An antibody binding this site has to handle a surface where greasy side chains and exposed backbone lie among acidic groups, and any polar atom it covers needs a partner to replace water. The target is a domain from the dihydrolipoamide acyltransferase component of a bacterial branched-chain alpha-keto acid dehydrogenase complex.

Target: MPKWGMTMQEGTLAGWEVAVGDSVDEGQPLAAVSTDKVDSDVEAPVSGTVTEICVEKGASVAVGTVLCRIETA

Starting antibody Fv: VH: EVQLVESGPALVKPTQTLTLTCSFSGFSLSTNKLGVSWIRQPPGKALEWLALIFSTDSSDYITYSSSLKTRLTISKDTSKSQVVLTMTNMDPVDTATYYCARTYIERGFGRIYLDLWGRGTLVTVSS VL: QPVLTQPPSASGTPGQRVTISCSGSSSNIERFGVSWYQQVPGTAPKLLIYGDNKRPSGVPDRFSGSKSATSASLAISGLQSEDEADYYCAARLNIYTASLVFGGGTKLTVL

The predicted pose of the binder on its target:
Amino acid sequence: MPKWGMTMQEGTLAGWEVAVGDSVDEGQPLAAVSTDKVDSDVEAPVSGTVTEICVEKGASVAVGTVLCRIETA
Amino acid sequence: EVQLVESGPALVKPTQTLTLTCSFSGFSLSTNKLGVSWIRQPPGKALEWLALIFSTDSSDYITYSSSLKTRLTISKDTSKSQVVLTMTNMDPVDTATYYCARTYIERGFGRIYLDLWGRGTLVTVSS
Amino acid sequence: QPVLTQPPSASGTPGQRVTISCSGSSSNIERFGVSWYQQVPGTAPKLLIYGDNKRPSGVPDRFSGSKSATSASLAISGLQSEDEADYYCAARLNIYTASLVFGGGTKLTVL
Repeated sequence: MPKWGMTMQEGTLAGWEVAVGDSVDEGQPLAAVSTDKVDSDVEAPVSGTVTEICVEKGASVAVGTVLCRIETA
Repeated sequence: EVQLVESGPALVKPTQTLTLTCSFSGFSLSTNKLGVSWIRQPPGKALEWLALIFSTDSSDYITYSSSLKTRLTISKDTSKSQVVLTMTNMDPVDTATYYCARTYIERGFGRIYLDLWGRGTLVTVSS
Repeated sequence: QPVLTQPPSASGTPGQRVTISCSGSSSNIERFGVSWYQQVPGTAPKLLIYGDNKRPSGVPDRFSGSKSATSASLAISGLQSEDEADYYCAARLNIYTASLVFGGGTKLTVL
């Protein structure tokens, strides 16, 4: 299966709930993004293994920024 | 009877490439968050983690010690139940006992631990 | 500077309680804790404690682990002569790579 890249609305990466090598289920919270008004969870779009965390905690993220990569079966 | 056994040359000359093989039995790397790490220990000194390989569903995830990553290559042969480490440009300071160890990454927490170790193999790099 | 710091030595007498510390940072110990390994001289290391305070089958309950902030501690109660060994903590380095680091080790002498 190909790798999945996740993309986001503008905000700040507030933190990660997973680490590289972690196994995740579709819909599982992966990270929190802070915007001007609210924090929101970023959820896994597929089940698989997290193979890369592309954005560090505290970084600004723009629309279309790849946050992490998940490798599926 | 789960075990790992390291094999390779006992003596290597400076600048040569070291190749070590970890042969394991009683478990498989073809499933679930299980891998093999290499660790070395110079005589009388501390343990130093070198590399990790574990299988994902469609490929392998590989990580190296940052200080040594340009010299290391790790690979696996699932059909032979083996993991191979190569280390280029050997130097007398690389003299050590080399261990392979079964490695887990804990689901949900991402903790890494080495639950079963081989007996180790001493590699001496001549001066 | 070392990523994980352990005292180079520790000692105790039979029956006593001894602790061995391991100091790290927010990205390693605080996030992940440590695992502890025992190495009897001339032998391979073996896993002693993982997941904060879990013991593999066969490890006596007189061995325990704890964590506070960016430090971890191994405690050995009811010290026995067979506990004389080197003890290493190890921790995952960060969330971005599946990398492990060992402390410098602590030589425990049973007097």

Numbering runs sequentially along each chain, not by an antibody scheme. Every structure and outcome here comes from computation, with no assay behind it.

At the outset, heavy-chain CDR-H2 meets target Thr49 and Glu71, CDR-H3 lies along target Gly21 to Asp25, and light-chain CDR-L3 spans target Trp16, Val20 and Ile53. Each step is compared with the parent, the best design so far.

The first step, heavy-chain Thr56Val + Asp57Gly + Phe109Val, ranks higher and becomes the parent. In CDR-H2, Val56 gives up threonine's hydrogen bond to target Glu71 but rests against target Thr49, Thr51 and Glu71. Gly57 loses the packing on target Ala73, though removing an acid near Glu71 may ease repulsion. CDR-H3 position 109 only grazes target Asp22 either way. The credit cannot be divided.

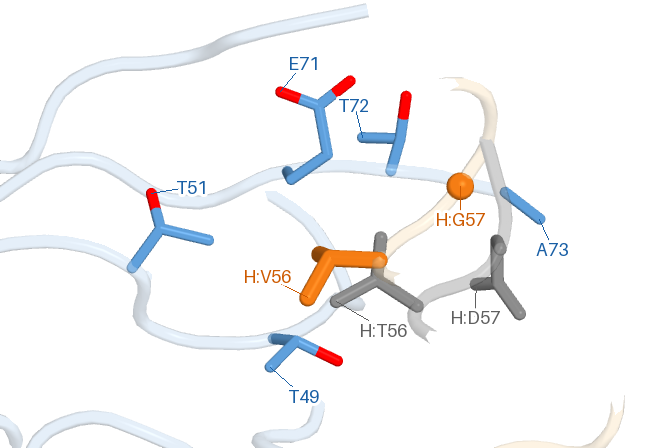
Heavy-chain Thr56Val + Asp57Gly beside target Thr49, Thr51 and Glu71 to Ala73, with old side chains gray, new ones orange and the target blue. The close-ups each come from a single predicted structure, whose polar contacts are dashed; the text goes by what most predictions agree on, which may be fewer bonds.

Heavy-chain Val56Glu + Gly108Leu + Val109Ala ranks far lower. The model finds no reliable pose, so explanations are conjecture: Glu56 would bring a charge close to target Glu71, and Leu108 might crowd CDR-H3 near target Asp22.

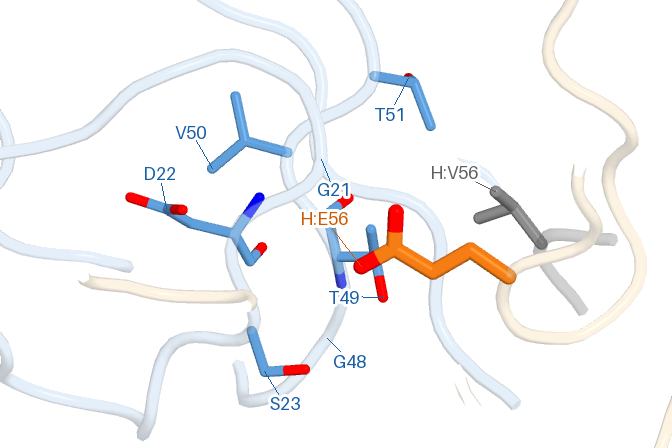
Heavy-chain Val56Glu laid onto the parent's pose, near target Gly21 to Ser23 and Gly48 to Thr51.

Heavy-chain Phe54Trp + light-chain Arg31Thr is predicted to bind more weakly. The larger CDR-H2 ring adds target Val20 and Thr49 to its contact with Gly21, while heavy-chain Tyr61 shifts from target Val20 to Thr51 and Glu71. In CDR-L1, Thr31 loses arginine's faint contact with target Trp16 to Val18. Either the rearrangement or the shorter reach could be responsible.

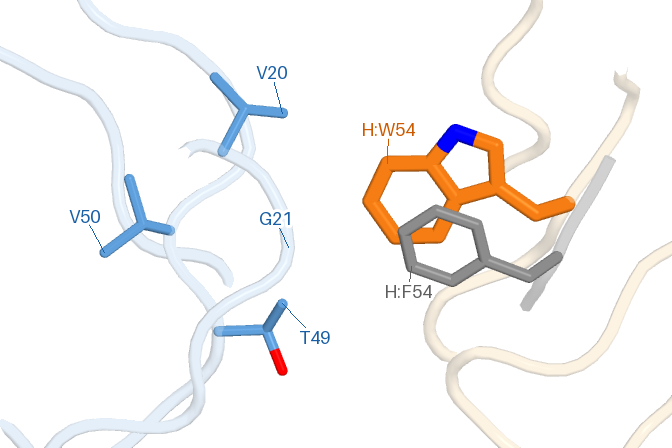
Heavy-chain Phe54Trp with target Val20, Gly21, Thr49 and Val50.

With heavy-chain Ser59Glu + Val109Ile, the design ranks lower. Where serine brushed target Glu71, Glu59 sets one carboxylate beside another, a likely penalty. Ile109 remains peripheral, but heavy-chain Gly110 also loses its backbone hydrogen bond to target Asp22.

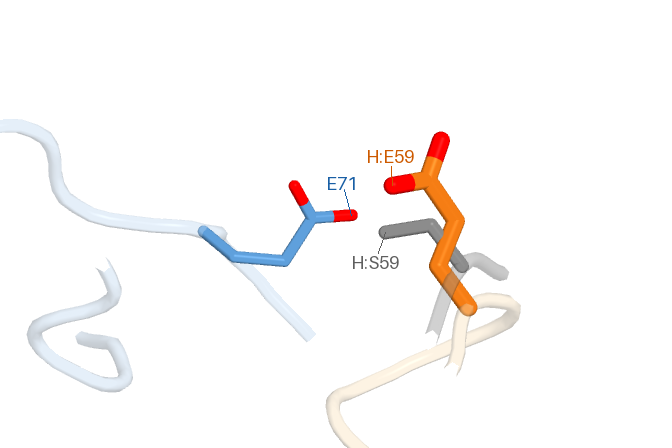
Heavy-chain Ser59Glu beside target Glu71.

Heavy-chain Val56Thr + Val109Lys + light-chain Ile95Pro leaves the ranking about level, and the parent stays. Thr56 regains its hydrogen bond to target Glu71, joined by heavy-chain Ser58 and Ser59, while Lys109 only skims target Asp22. In CDR-L3, Pro95 keeps the packing on target Ala19 and the backbone bond with Val20 but lets go of Trp16 and Ile53. Gains and losses may cancel.

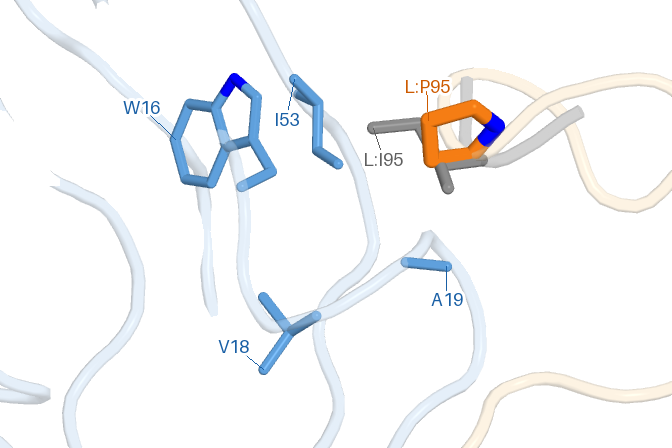
Light-chain Ile95Pro with target Trp16, Val18, Ala19 and Ile53.

Light-chain Arg92Trp + Tyr96Phe ranks much lower and has no dependable pose. In the parent, these CDR-L3 residues hydrogen-bond to the target backbone, Arg92 at Val20 and Tyr96 at Lys57. Removing both the guanidinium and the hydroxyl plausibly leaves that backbone without partners.

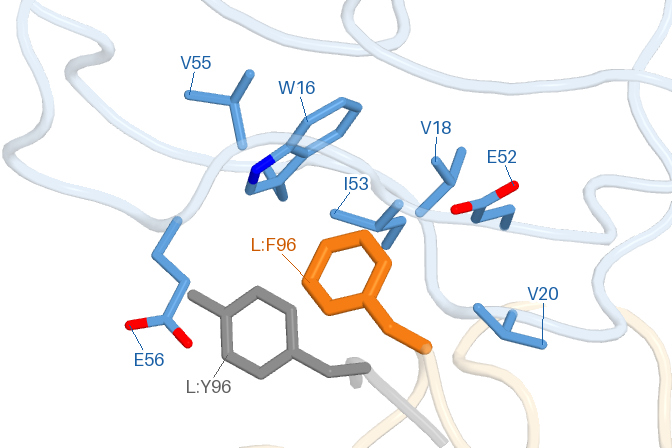
Light-chain Tyr96Phe laid onto the parent's pose, near target Trp16, Val20, Ile53 and Glu56.

Heavy-chain Gly57Ser + Val109Lys is predicted to stabilize the complex, and both edits are carried forward. Glycine hardly reached the target, whereas Ser57 hydrogen-bonds to the backbone of target Thr72. Heavy-chain Arg107 also gains a bond to target Ser23. Lys109 still only grazes target Asp22, so serine offers the more visible explanation, although a positive charge may help near this acidic surface.

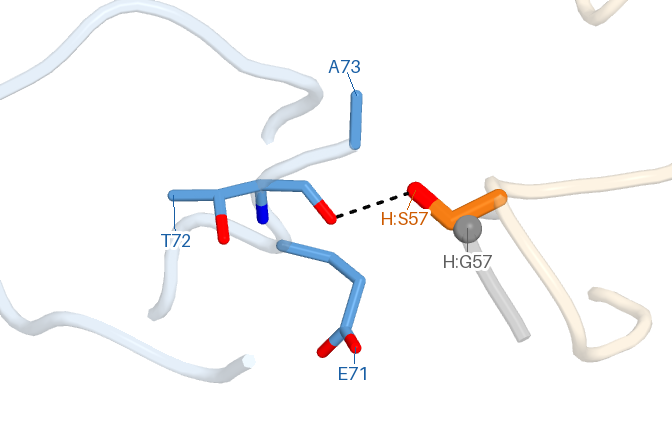
Heavy-chain Gly57Ser with target Glu71, Thr72 and Ala73.

Heavy-chain Arg107Met + light-chain Arg31Ser is predicted to bind far more weakly. In CDR-H3, Met107 still leans on target Ser23 but loses the hydrogen bond, which heavy-chain Lys33 takes up. Ser31 loses the bond that Arg31 makes in this parent to the backbone of target Trp16. Two long, positive donors disappear together, and either could matter.

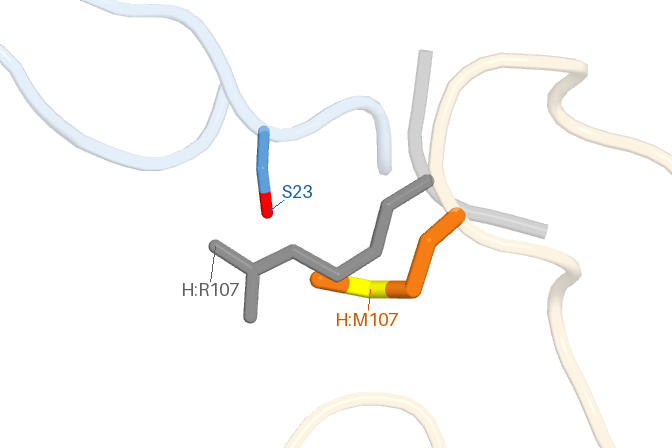
Heavy-chain Arg107Met beside target Ser23.

At the same positions, heavy-chain Arg107Ile + light-chain Arg31Phe also ranks far lower. Ile107 scarcely meets target Ser23, and Phe31 only brushes target Trp16. New bonds from heavy-chain Lys33 to target Gly21 and Ser23 do not rescue the design. Hydrophobic bulk seems a poor substitute for this pair of arginines.

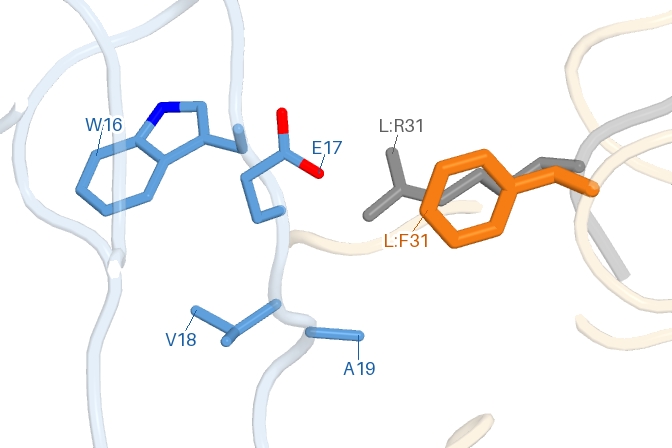
Light-chain Arg31Phe with target Trp16 to Ala19.

Heavy-chain Ser57Val + light-chain Arg31Ser + Ala98Tyr is predicted to destabilize the complex greatly, and its pose is uncertain. Judging from the parent, the edits remove the side chains that bond to target Thr72 and Trp16, and put a large CDR-L3 ring where alanine just reached target Val20.

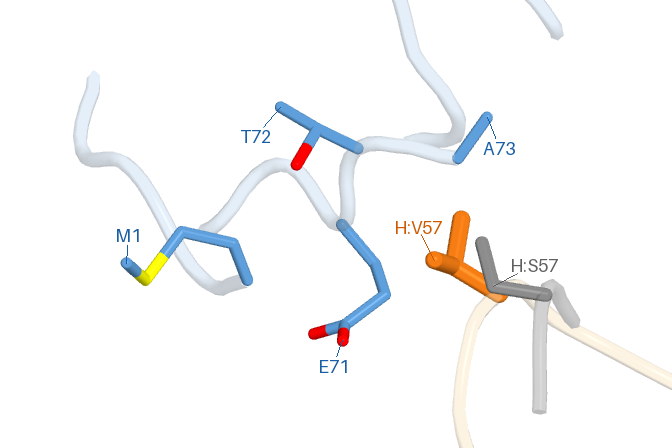
Heavy-chain Ser57Val laid onto the parent's pose, near target Met1 and Glu71 to Ala73.

Light-chain Arg31Phe + Arg92Phe + Ile95Pro ranks far below the parent, again without a trustworthy pose. Phenylalanine cannot supply the arginines' hydrogen bonds to the backbone of target Trp16 and Val20. That seems a likelier cause than proline, which was tolerated earlier, but nothing here separates them.

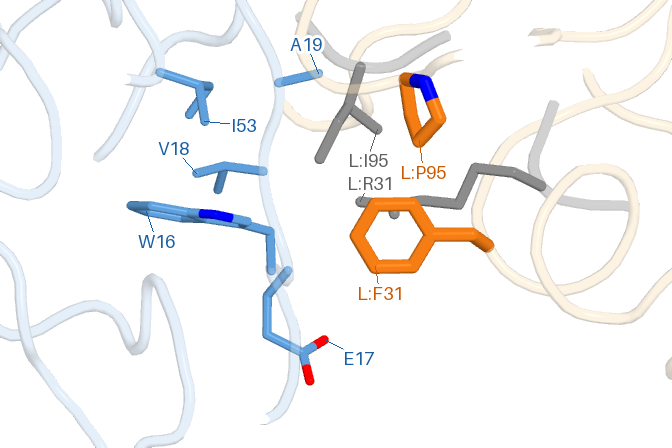
Light-chain Ile95Pro + Arg31Phe with target Trp16 to Ala19 and Ile53.

Heavy-chain Val56Thr + light-chain Ile95Pro ranks much lower. Thr56 bonds to target Glu71 but no longer packs on Thr49, and Pro95 again releases target Trp16 and Ile53. Meanwhile heavy-chain Ser58 and Ser59 gain bonds to target Glu71, and light-chain Arg31 to target Val18. The contacts do not explain so large a drop, and these same edits were in a neutral set on the earlier parent.

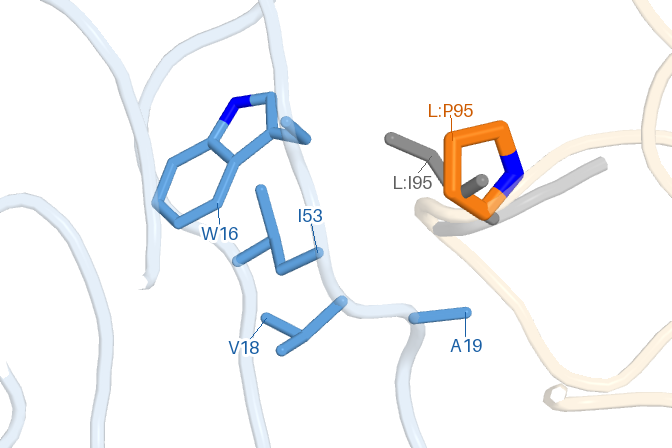
Light-chain Ile95Pro among target Trp16, Val18, Ala19 and Ile53.

For heavy-chain Ile105Pro + light-chain Ala98Ser, the prediction is much weaker binding. Ser98 gains a hydrogen bond to the backbone of target Val20, while Pro105 loses only a light touch on target Gly21. These contacts hardly account for the result; proline may distort CDR-H3.

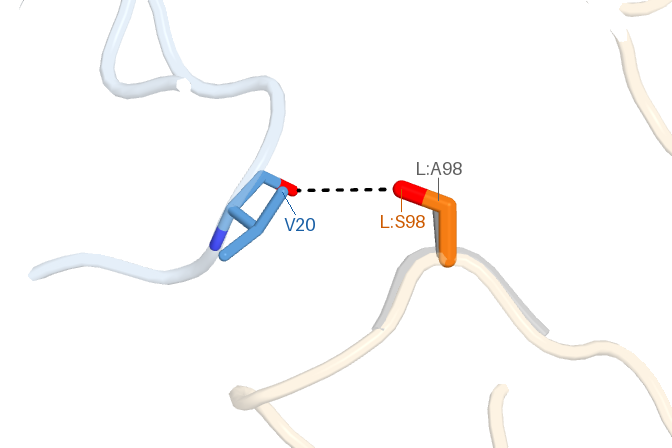
Light-chain Ala98Ser beside target Val20.

Heavy-chain Tyr61Arg + light-chain Tyr96Trp ranks far lower, with no settled pose. Arg61 would place a charge where tyrosine covered target Val20. Trp96 would drop the hydroxyl that bonds to target Lys57 and might fit poorly against target Ile53 and Glu56.

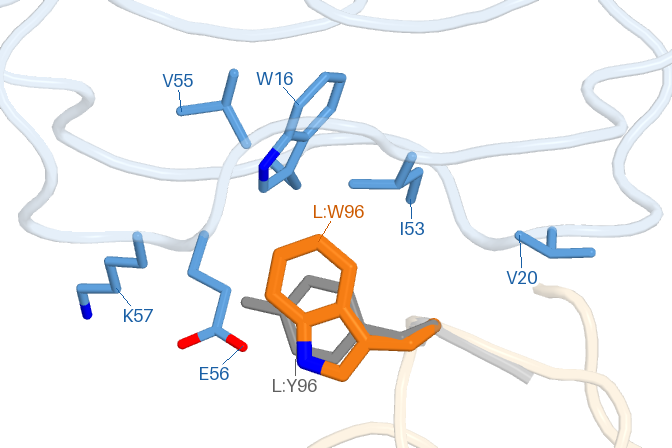
Light-chain Tyr96Trp laid onto the parent's pose, near target Trp16, Val20, Ile53 and Val55 to Lys57.

Heavy-chain Tyr61Ile + light-chain Ile95Pro is predicted to bind more tightly and becomes the parent. In CDR-H2, Ile61 keeps the contact with target Val20 and adds Thr51, whose methyl group suits a branched hydrocarbon. Heavy-chain Ser58 and Ser59 gain bonds to target Glu71, though heavy-chain Arg107 loses its bond to target Ser23. Pro95 makes the same trade as before. Its mixed history points toward Ile61 as the helpful edit, but neither is tested alone.

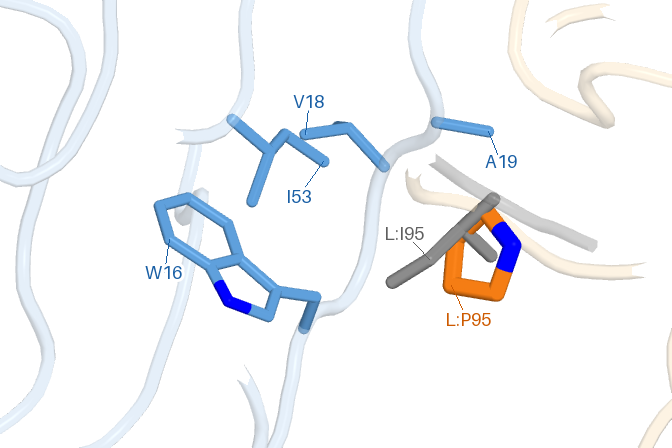
Light-chain Ile95Pro next to target Trp16, Val18, Ala19 and Ile53.

Heavy-chain Gly35Gln + Phe54Leu ranks about the same and is not kept. CDR-H1 position 35 makes no lasting target contact with either residue, and position 54 only skims target Gly21 before and after, consistent with both being peripheral in this parent.

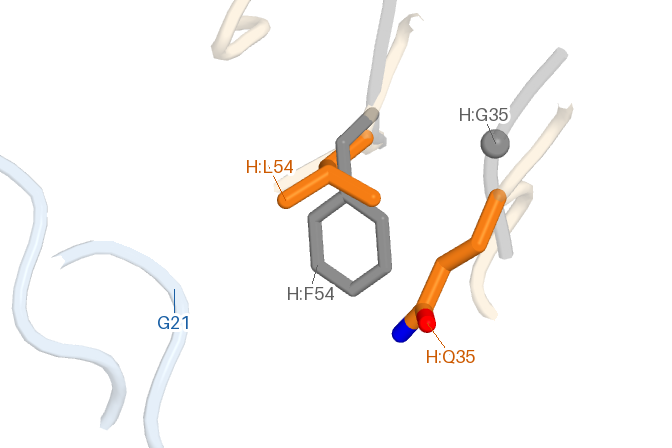
Heavy-chain Phe54Leu + Gly35Gln with target Gly21.

The best design therefore carries heavy-chain Thr56Val + Asp57Ser + Tyr61Ile + Phe109Lys and light-chain Ile95Pro. It ranks far above the start, and its interface is predicted with confidence.

Its sequence: VH: EVQLVESGPALVKPTQTLTLTCSFSGFSLSTNKLGVSWIRQPPGKALEWLALIFSVSSSDIITYSSSLKTRLTISKDTSKSQVVLTMTNMDPVDTATYYCARTYIERGKGRIYLDLWGRGTLVTVSS VL: QPVLTQPPSASGTPGQRVTISCSGSSSNIERFGVSWYQQVPGTAPKLLIYGDNKRPSGVPDRFSGSKSATSASLAISGLQSEDEADYYCAARLNPYTASLVFGGGTKLTVL

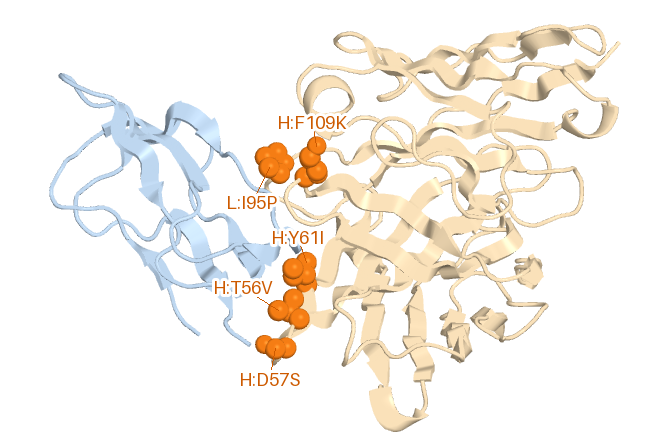
The whole final complex, with the target pale blue, the binder pale orange and side chains that differ from the start as orange spheres.

For this target, the predictions favor small hydrogen-bonding residues around its Glu71, flanked by compact hydrophobic ones. Serines at heavy-chain 57 to 59 bond to that acid through side chain and backbone, while heavy-chain Val56 and Ile61 cover target Thr49, Thr51 and Val20. In CDR-H3, they favor keeping Gly108 and Gly110, whose backbones bond to target Asp22, and Arg107, which pairs with target Asp25 in the final model.

On the light chain, they favor long donors directed at the target backbone: Arg31 for Trp16 and Val18, Arg92 for Val20, and Tyr96 for Lys57, with its ring on Trp16, Ile53 and Glu56. Light-chain position 95, whether isoleucine or proline, packs on target Ala19 and makes a backbone bond with Val20.

The predictions argue against acids near target Glu71, against replacing those arginines or light-chain Tyr96, and possibly against proline at heavy-chain 105. Extra hydrogen bonds do not guarantee a higher rank, and because every step combines edits, each of these preferences remains an inference.